# Nanobody mutations at a surface of 3-hydroxylacyl-ACP dehydratase

The surface covered by this nanobody consisted mainly of loops, together with helical segments and one strand residue, on the 3-hydroxylacyl-ACP dehydratase of Pseudomonadota. All complexes were modelled, and all binding outcomes were predicted from them rather than measured.

Target sequence: MTPCPWPIDDLLPHGRPMILIDAVDGYTADGLQASVTVRAGDPFIDRDRGAPAHLAIEWMAQACGAFVGVEARRAGAPVRLGLLLGTRNFAARQPWFPVGTRVGIRVALVYRDGEMGVFDCAVTVAKGSAAGDTVAEAQLTVYQPQDARSLLENDT

Starting nanobody (VHH, 124 residues): EVQLVESGGGLVQPGGSLTLSCAASGFTVSRYGMAWYRQAPGKKRELVAGILVTGITSYMDSVKGRFTISRDNAKNSVYLQMNSLRAEDTAVYYCATDWNDDDDDESGEDFRLWGQGTLVTVSS

Co-folded model of the target and the binder:
């Protein structure tokens, strides 16, 4: 696991309010670990209940995007917005993650065909009442063209 | 051409309602995060409401329960339903999105694509 030298802002092309990941903790050739703390007052967080379970899908998607962002930074290429094409087998252990929960998001590349990647994703609790447990998981399909204009130009 | 076009702004009395529309062309709204911002004179631009690709929504505290963001994929549009309007809601309202060109600049910047804005005035 290589420590990540870039802040999350350099790895995702979202505007600041839509970046939900706090940091990338590390990466490998085929995976990435990221972290989030559930805070009252953050967008998409309920002050009383915390994060709704579906928000884990966005955490996973942003971690997948950050993995591709790390690849882009290492290659000296621009970071591009990936598209979430699909989610399979989403399961969450609870409907809400309370305020104060710190979670880890792990994504592992299972399959890649051109710009399409399939990732196994898991959310684990690092701090809070369910510490150490996997609390959500899914398989995500992400599409991110390396250079769509370059690919179109090369085809002509 | 890729663009966002807002409409539906106008003059309304306190307690009234308006529906703002944001029509997108050149990309599919359901694949990107979408947001409404507003900027009142002398104030910073602020996030009013957002909707994620997954359909999860967020609202600033002062508009919760009064405003609703929604998406209509068939019309490739995003809406802001504004009810129980107050003088404090007077602002230019902007639609913005995560969409970017494939050859984007540095990540972490503000949204790349914005509409031109639609003025909402709440006064008696």
């Amino acid at each position: 696991m290589t420590p990540c030298p870039w802040p999350i802002d350099d790895l995702l092309p979202h505007g600041r309010p839509m970046i939900l990941i706090d940091a990338v903790d590390g990466y490998t050739a085929d995976g990435l670990q990221a972290s989030v703390t559930v805070r009252a007052g953050d967008p998409f967080i309920d002050r009383d209940r915390g994060a709704p379970a579906h928000l884990a899908i966005e955490w996973m998607a942003q971690a997948c995007g950050a993995f591709v962002g790390v690849e882009a930074r290492r290659a000296g290429a621009p970071v591009r917005l990936g598209l979430l094409l699909g989610t399979r087998n989403f399961a969450a252990r609870q409907p809400w993650f309370p305020v104060g929960t710190r979670v880890g998001i792990r994504v592992a590349l299972v399959y890649r065909d051109g710009e399409m990647g399939v990732f196994d994703c898991a959310v684990t609790v690092a701090k809070g009442s369910a510490a150490g447990d996997t609390v959500a998981e899914a398989q995500l399909t992400v599409y991110q063209p390396q250079d769509a204009r370059s690919l179109l130009e090369n085809d002509t | 051409e890729v663009q966002l076009v807002e409409s539906g702004g106008g003059l309304v009395q306190p307690g009234g309602s308006l529906t703002l529309s944001c029509a997108a062309s050149g990309f599919t709204v359901s694949r990107y995060g979408m947001a409404w911002y507003r900027q009142a004179p002398g104030k910073k631009r602020e996030l009013v409401a957002g909707i994620l690709v997954t359909g999860i929504t967020s609202y600033m505290d002062s508009v919760k329960g009064r405003f609703t963001i929604s998406r209509d994929n068939a019309k490739n549009s995003v809406y802001l339903q504004m009810n129980s309007l107050r003088a404090e809601d007077t602002a230019v309202y902007y639609c913005a999105t995560d969409w970017n060109d494939d050859d984007d600049d540095e990540s972490g910047e503000d949204f790349r694509l914005w509409g031109q804005g639609t003025l909402v005035t709440v006064s008696s």

Numbering ran sequentially along each chain, not by an antibody scheme, and residues belong to the binder unless assigned to the target. Each step was compared with the working design, the best variant up to that point.

## Step 1: D98F/D103Y

Two CDR3 aspartates became aromatic. Their contacts were unknown because the starting design had no reliable pose. The resulting nanobody was predicted to bind more loosely than the start. It too lacked a reliable pose, leaving the result unexplained.

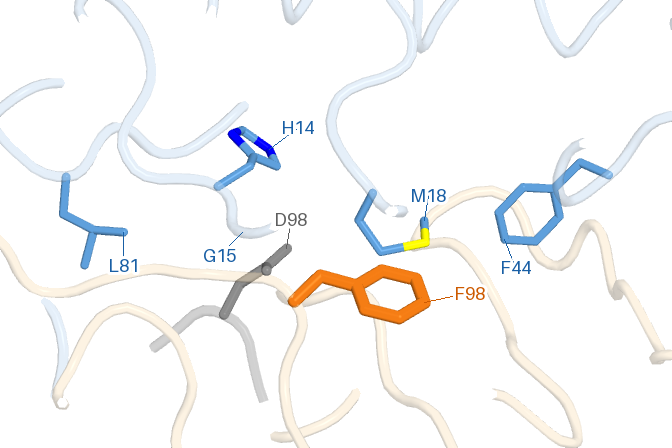
D98F, with the old side chain in gray, the new one in orange, and target H14, G15, M18, F44 and L81 in blue. Here and below, any dashes link polar atoms that lie close in one sampled model; only those that persist from model to model count as bonds in the text.

## Step 2: N100D

CDR3 N100, whose partners were likewise undefined, became aspartate. The prediction marked N100D as probably a worse binder. No dependable pose emerged to show whether the added negative charge was responsible.

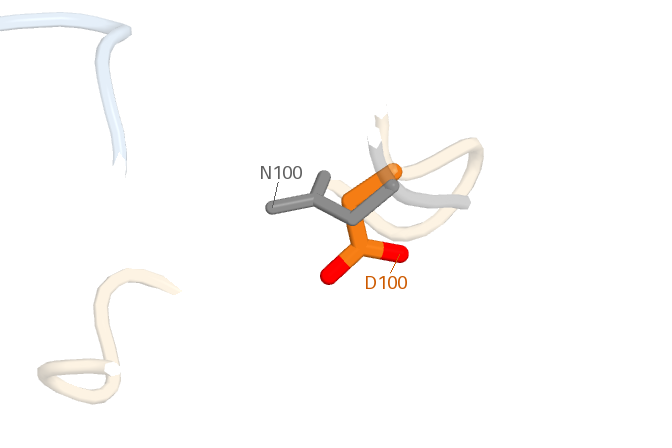
N100D, with the old binder laid onto the new pose and no target residue close enough to draw.

## Step 3: L52Y

Tyrosine replaced L52 in CDR2, which had no assignable contacts. Computed affinity decreased, so the start remained the working design. The variant could not be placed with confidence, and no contact explained the decline.

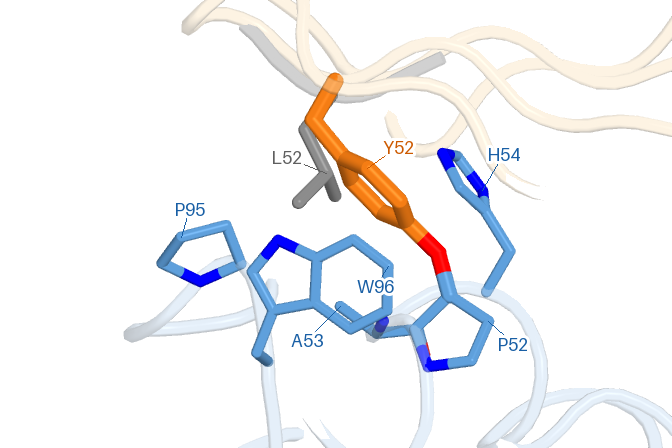
L52Y near target P52, H54 and W96, with the old binder laid onto the new pose.

## Step 4: D105W

CDR3 D105, also without defined partners, became tryptophan. The result was a far tighter predicted binder, which became the working design. A pose was now defined, with a backbone hydrogen bond from W105 to target R73. That bond alone hardly explained the gain, although exchanging a carboxylate for a large ring may have made the loop easier to bury.

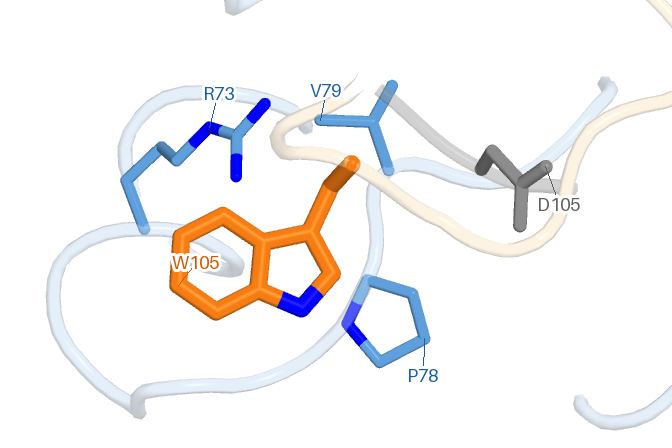
D105W near target R73, P78 and V79, with the old binder laid onto the new pose.

## Step 5: Y32I/N100F

Y32 in CDR1 had rested against target L81 and L83, and N100 had shared a main-chain hydrogen bond with target P13. Y32I/N100F was predicted to be a better binder and was carried forward.

I32 made no lasting contact, and F100 only grazed target L152. Neighbouring W99, however, left target L152 and settled against target P13, H14 and L83. This repacking plausibly supplied the gain, though the step did not separate the mutations.

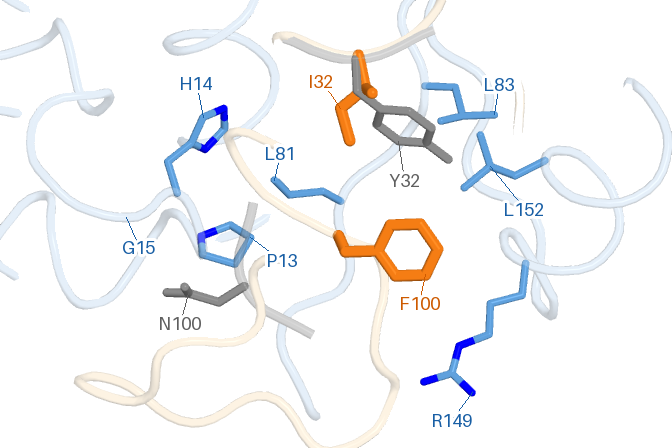
Y32I/N100F with target P13, H14, L81, L83 and L152.

## Step 6: W99L/D102P

In CDR3, W99 had contacted target P13, H14, L81 and L83, while D102 had formed a salt bridge with target R149. With W99L/D102P, modelled affinity fell sharply, and the pair was dropped.

L99 retained only target P13 and L81, and P102 brushed target R16. The pose shifted, and W105 lost its packing against target D10, L12 and P13. A smaller side chain, a lost charge pair and a stiffer backbone could each have contributed.

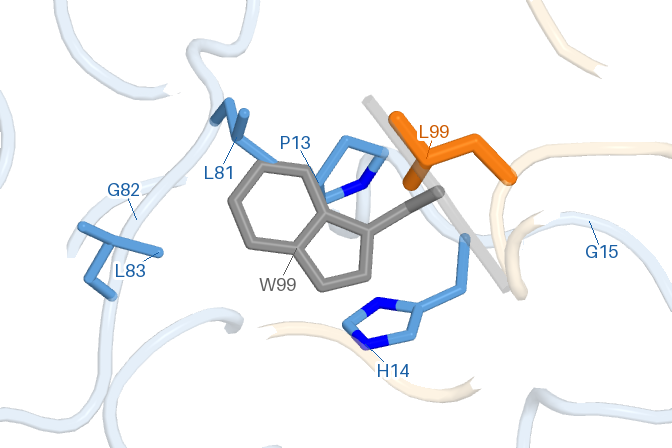
W99L with target P13, H14, L81 and L83.

## Step 7: D101Y/W105Y

Tyrosines replaced CDR3 D101, which had lightly touched target L81 and A148, and W105, which had lain against target D10, L12, P13 and V79. The resulting nanobody was predicted to bind far more loosely than the working design.

Y101 packed against target A148 and R149, whereas Y105 made only a hydrogen bond to the backbone of target D9. The smaller ring perhaps could not cover the patch that tryptophan had occupied, although D101Y may have shared the cost.

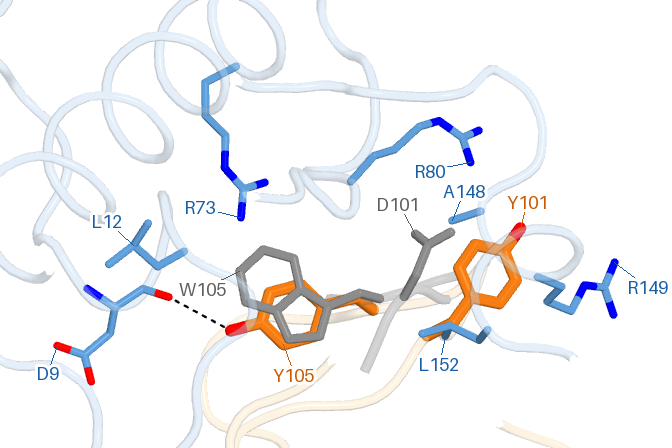
D101Y/W105Y with target D9, L12, A148 and R149.

## Step 8: G26R/I32Y

In CDR1, arginine replaced G26, which had just reached target L152, and tyrosine returned in place of I32, which had no stable partner. The prediction marked the pair as probably a better binder, and it entered the working design.

R26 formed a main-chain hydrogen bond with target E153, and Y32 leaned on target L83. D101 gained a salt bridge with target R80 and packing against target L151, while R31 lost its salt bridge with target D155. The additions presumably outweighed the loss, but neither mutation could be credited alone.

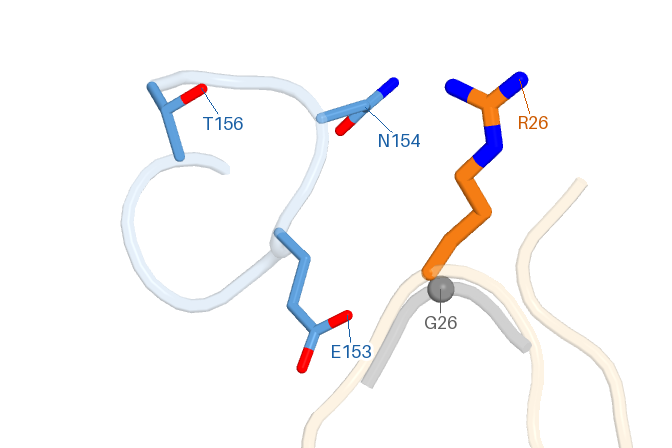
G26R with target E153, N154 and T156.

## Step 9: S58T/F100N

S58 in CDR2 had contacted target P43 and F44, hydrogen bonding to the latter's backbone, and F100 had packed against target L152. With S58T/F100N, computed affinity dropped far below that of the working design.

T58 preserved the serine's contacts. N100 regained its main-chain bond with target P13, and F27 met target L152, but W99 lost target P13 and H14, and D98 lost target H14. The damage thus appeared to lie in CDR3.

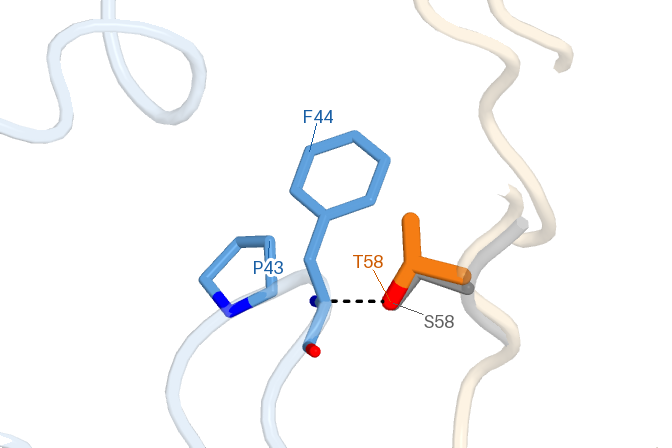
S58T with target P43 and F44.

## Step 10: S58T

S58, seated against target P43 and F44, became threonine on its own. The variant was predicted to bind about as tightly as the working design, which was retained. T58 kept the same contacts, and S107 gained a hydrogen bond to target R73. The extra methyl group seemed tolerated, implicating F100N in the preceding loss.

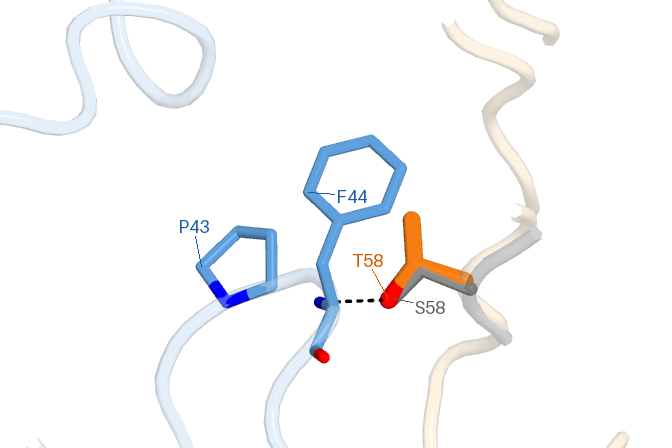
S58T beside target P43 and F44.

## Step 11: T54I/S107P

T54 in CDR2 had touched target I57, and S107 in CDR3 had both packed against and hydrogen bonded to target D10. By prediction, T54I/S107P was probably a neutral change, and it was not adopted.

I54 still met target I57. P107 lacked the hydroxyl needed for the hydrogen bond but lay against target D10 and R73. D101 lost its salt bridge with target R80, suggesting that these polar interactions were either minor or compensated.

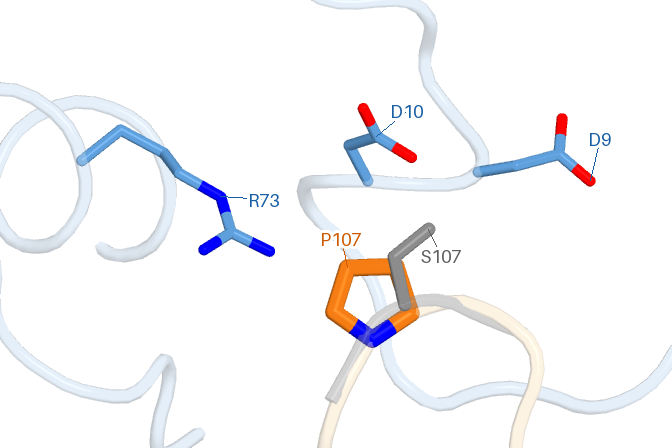
S107P with target D9, D10 and R73.

## Step 12: F100N/F111M

Two CDR3 phenylalanines were replaced: F100, which had contacted target L152, and F111, which had no persistent target contact. Predicted affinity decreased greatly relative to the working design.

M111 also found no partner. N100 hydrogen bonded to the backbone of target P13, and Y32 gained target L81, but W99 exchanged target P13, H14 and G82 for target L152. As in step 9, asparagine seemed to engage target P13 at the expense of W99 packing, although F111M might also have altered the loop.

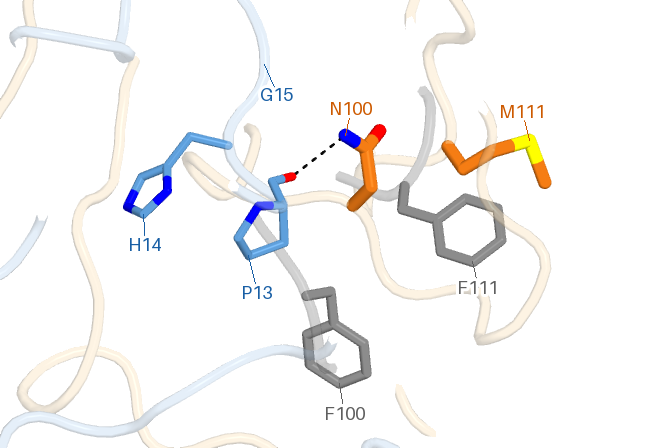
F100N/F111M near target P13, H14 and G15, with the old binder laid onto the new pose.

## Step 13: S107P

S107, a hydrogen-bond partner of target D10, was changed to proline alone. The resulting nanobody was expected to bind about as tightly as the working design, which stayed in place. P107 kept the packing against target D10, while the hydrogen bond and the salt bridge from D101 to target R80 again disappeared. Neither seemed essential, and comparison with step 11 suggested that T54I was also neutral.

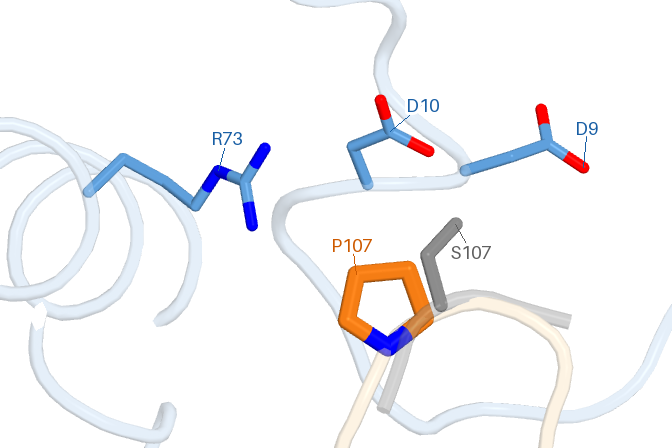
S107P beside target D9, D10 and R73.

## Step 14: L52W/R112K

L52 had sat against target F44 and E58, while CDR3 R112 had touched target G15 and hydrogen bonded to the backbone of target R16. L52W/R112K was predicted to be a far worse binder and was discarded.

No reliable pose remained. Tryptophan may have been too bulky for the leucine's site, or lysine may have failed to reproduce the arginine's hydrogen bond.

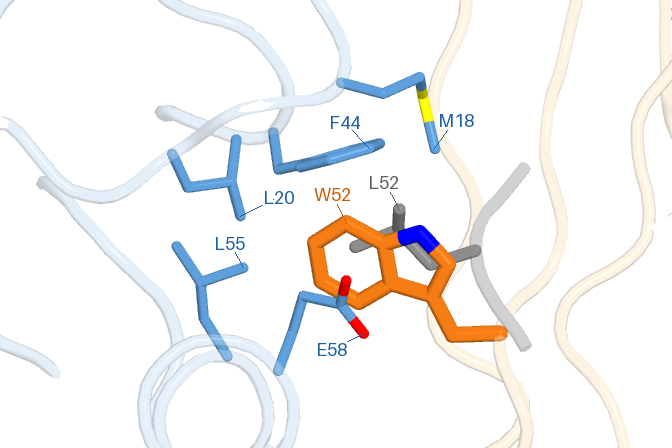
L52W with target M18, L20, F44, L55 and E58.

## Step 15: D101Q/W105N

D101 had paired with target R80 and touched target L151, and W105 had covered target D10, L12, P13 and V79. With D101Q/W105N, modelled affinity fell far below that of the working design.

Q101 packed against target R80 and hydrogen bonded to the backbone of target V79 and L81. N105 held no steady contact, and S107 lost target D10. Since the D101 salt bridge had seemed dispensable, removal of the tryptophan was the likelier cause, though it was not isolated.

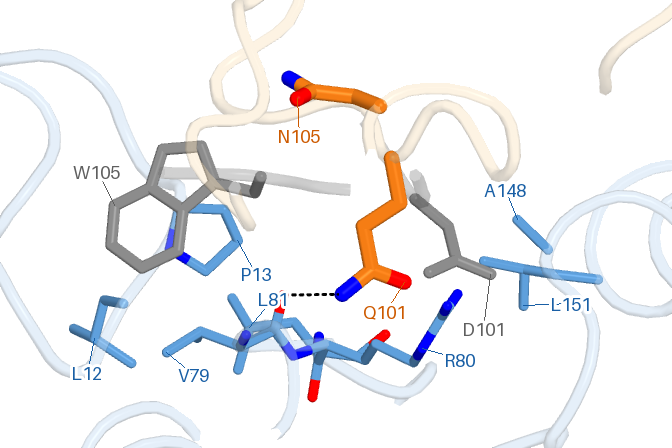
D101Q/W105N with target L12, P13, V79, R80 and L81.

## Step 16: L52Y/D98G

L52 had contacted target F44 and E58. D98 had packed against target H14 and M18 and shared a main-chain hydrogen bond with target G15, while lying near the like charge of target E58. L52Y/D98G was predicted to bind far more loosely than the working design.

The variant had no dependable pose. Any relief of charge repulsion was perhaps outweighed by crowding at position 52 or by glycine's flexibility in CDR3.

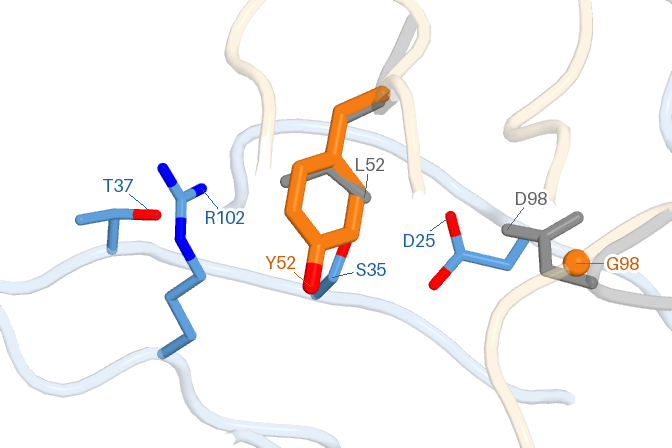
L52Y/D98G near target D25, S35, T37 and R102, with the old binder laid onto the new pose.

## Final design: G26R/N100F/D105W

The working design from step 8 was the best overall, with a confidently modelled interface and far better predicted binding than the start. It carried G26R, N100F and D105W, with Y32 restored.

Final sequence: EVQLVESGGGLVQPGGSLTLSCAASRFTVSRYGMAWYRQAPGKKRELVAGILVTGITSYMDSVKGRFTISRDNAKNSVYLQMNSLRAEDTAVYYCATDWFDDDDWESGEDFRLWGQGTLVTVSS

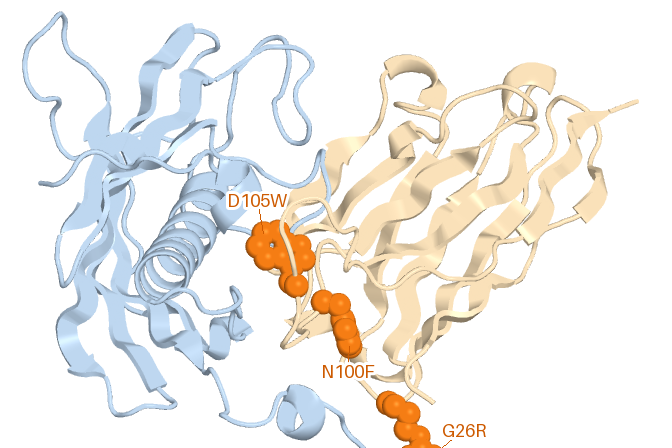
The final complex, with the target in pale blue, the binder in pale orange, and side chains that differ from the start as orange spheres.

## What the predictions favored

The predictions chiefly favored large aromatic side chains in CDR3: W105 over target D10, L12, P13 and V79, and W99 across target P13, H14 and L81 to L83. Broad rings probably suited these largely nonpolar patches. F100 touched target L152 and appeared to help keep W99 in place.

Around this core, the favored design kept leucine at position 52 against target F44 and E58, with D98 and R112 along the target loop from H14 to M18. R26 reached target E153 and Y32 covered target L83, although their benefit was seen only jointly. S58T, T54I and S107P were tolerated without evident gain.

The predictions argued against asparagine or aspartate at position 100 and aromatic residues at position 52. They also disfavored every variant that replaced D98 or shrank W99 or W105, though each carried a second mutation. New hydrogen bonds did not appear to repay lost tryptophan packing.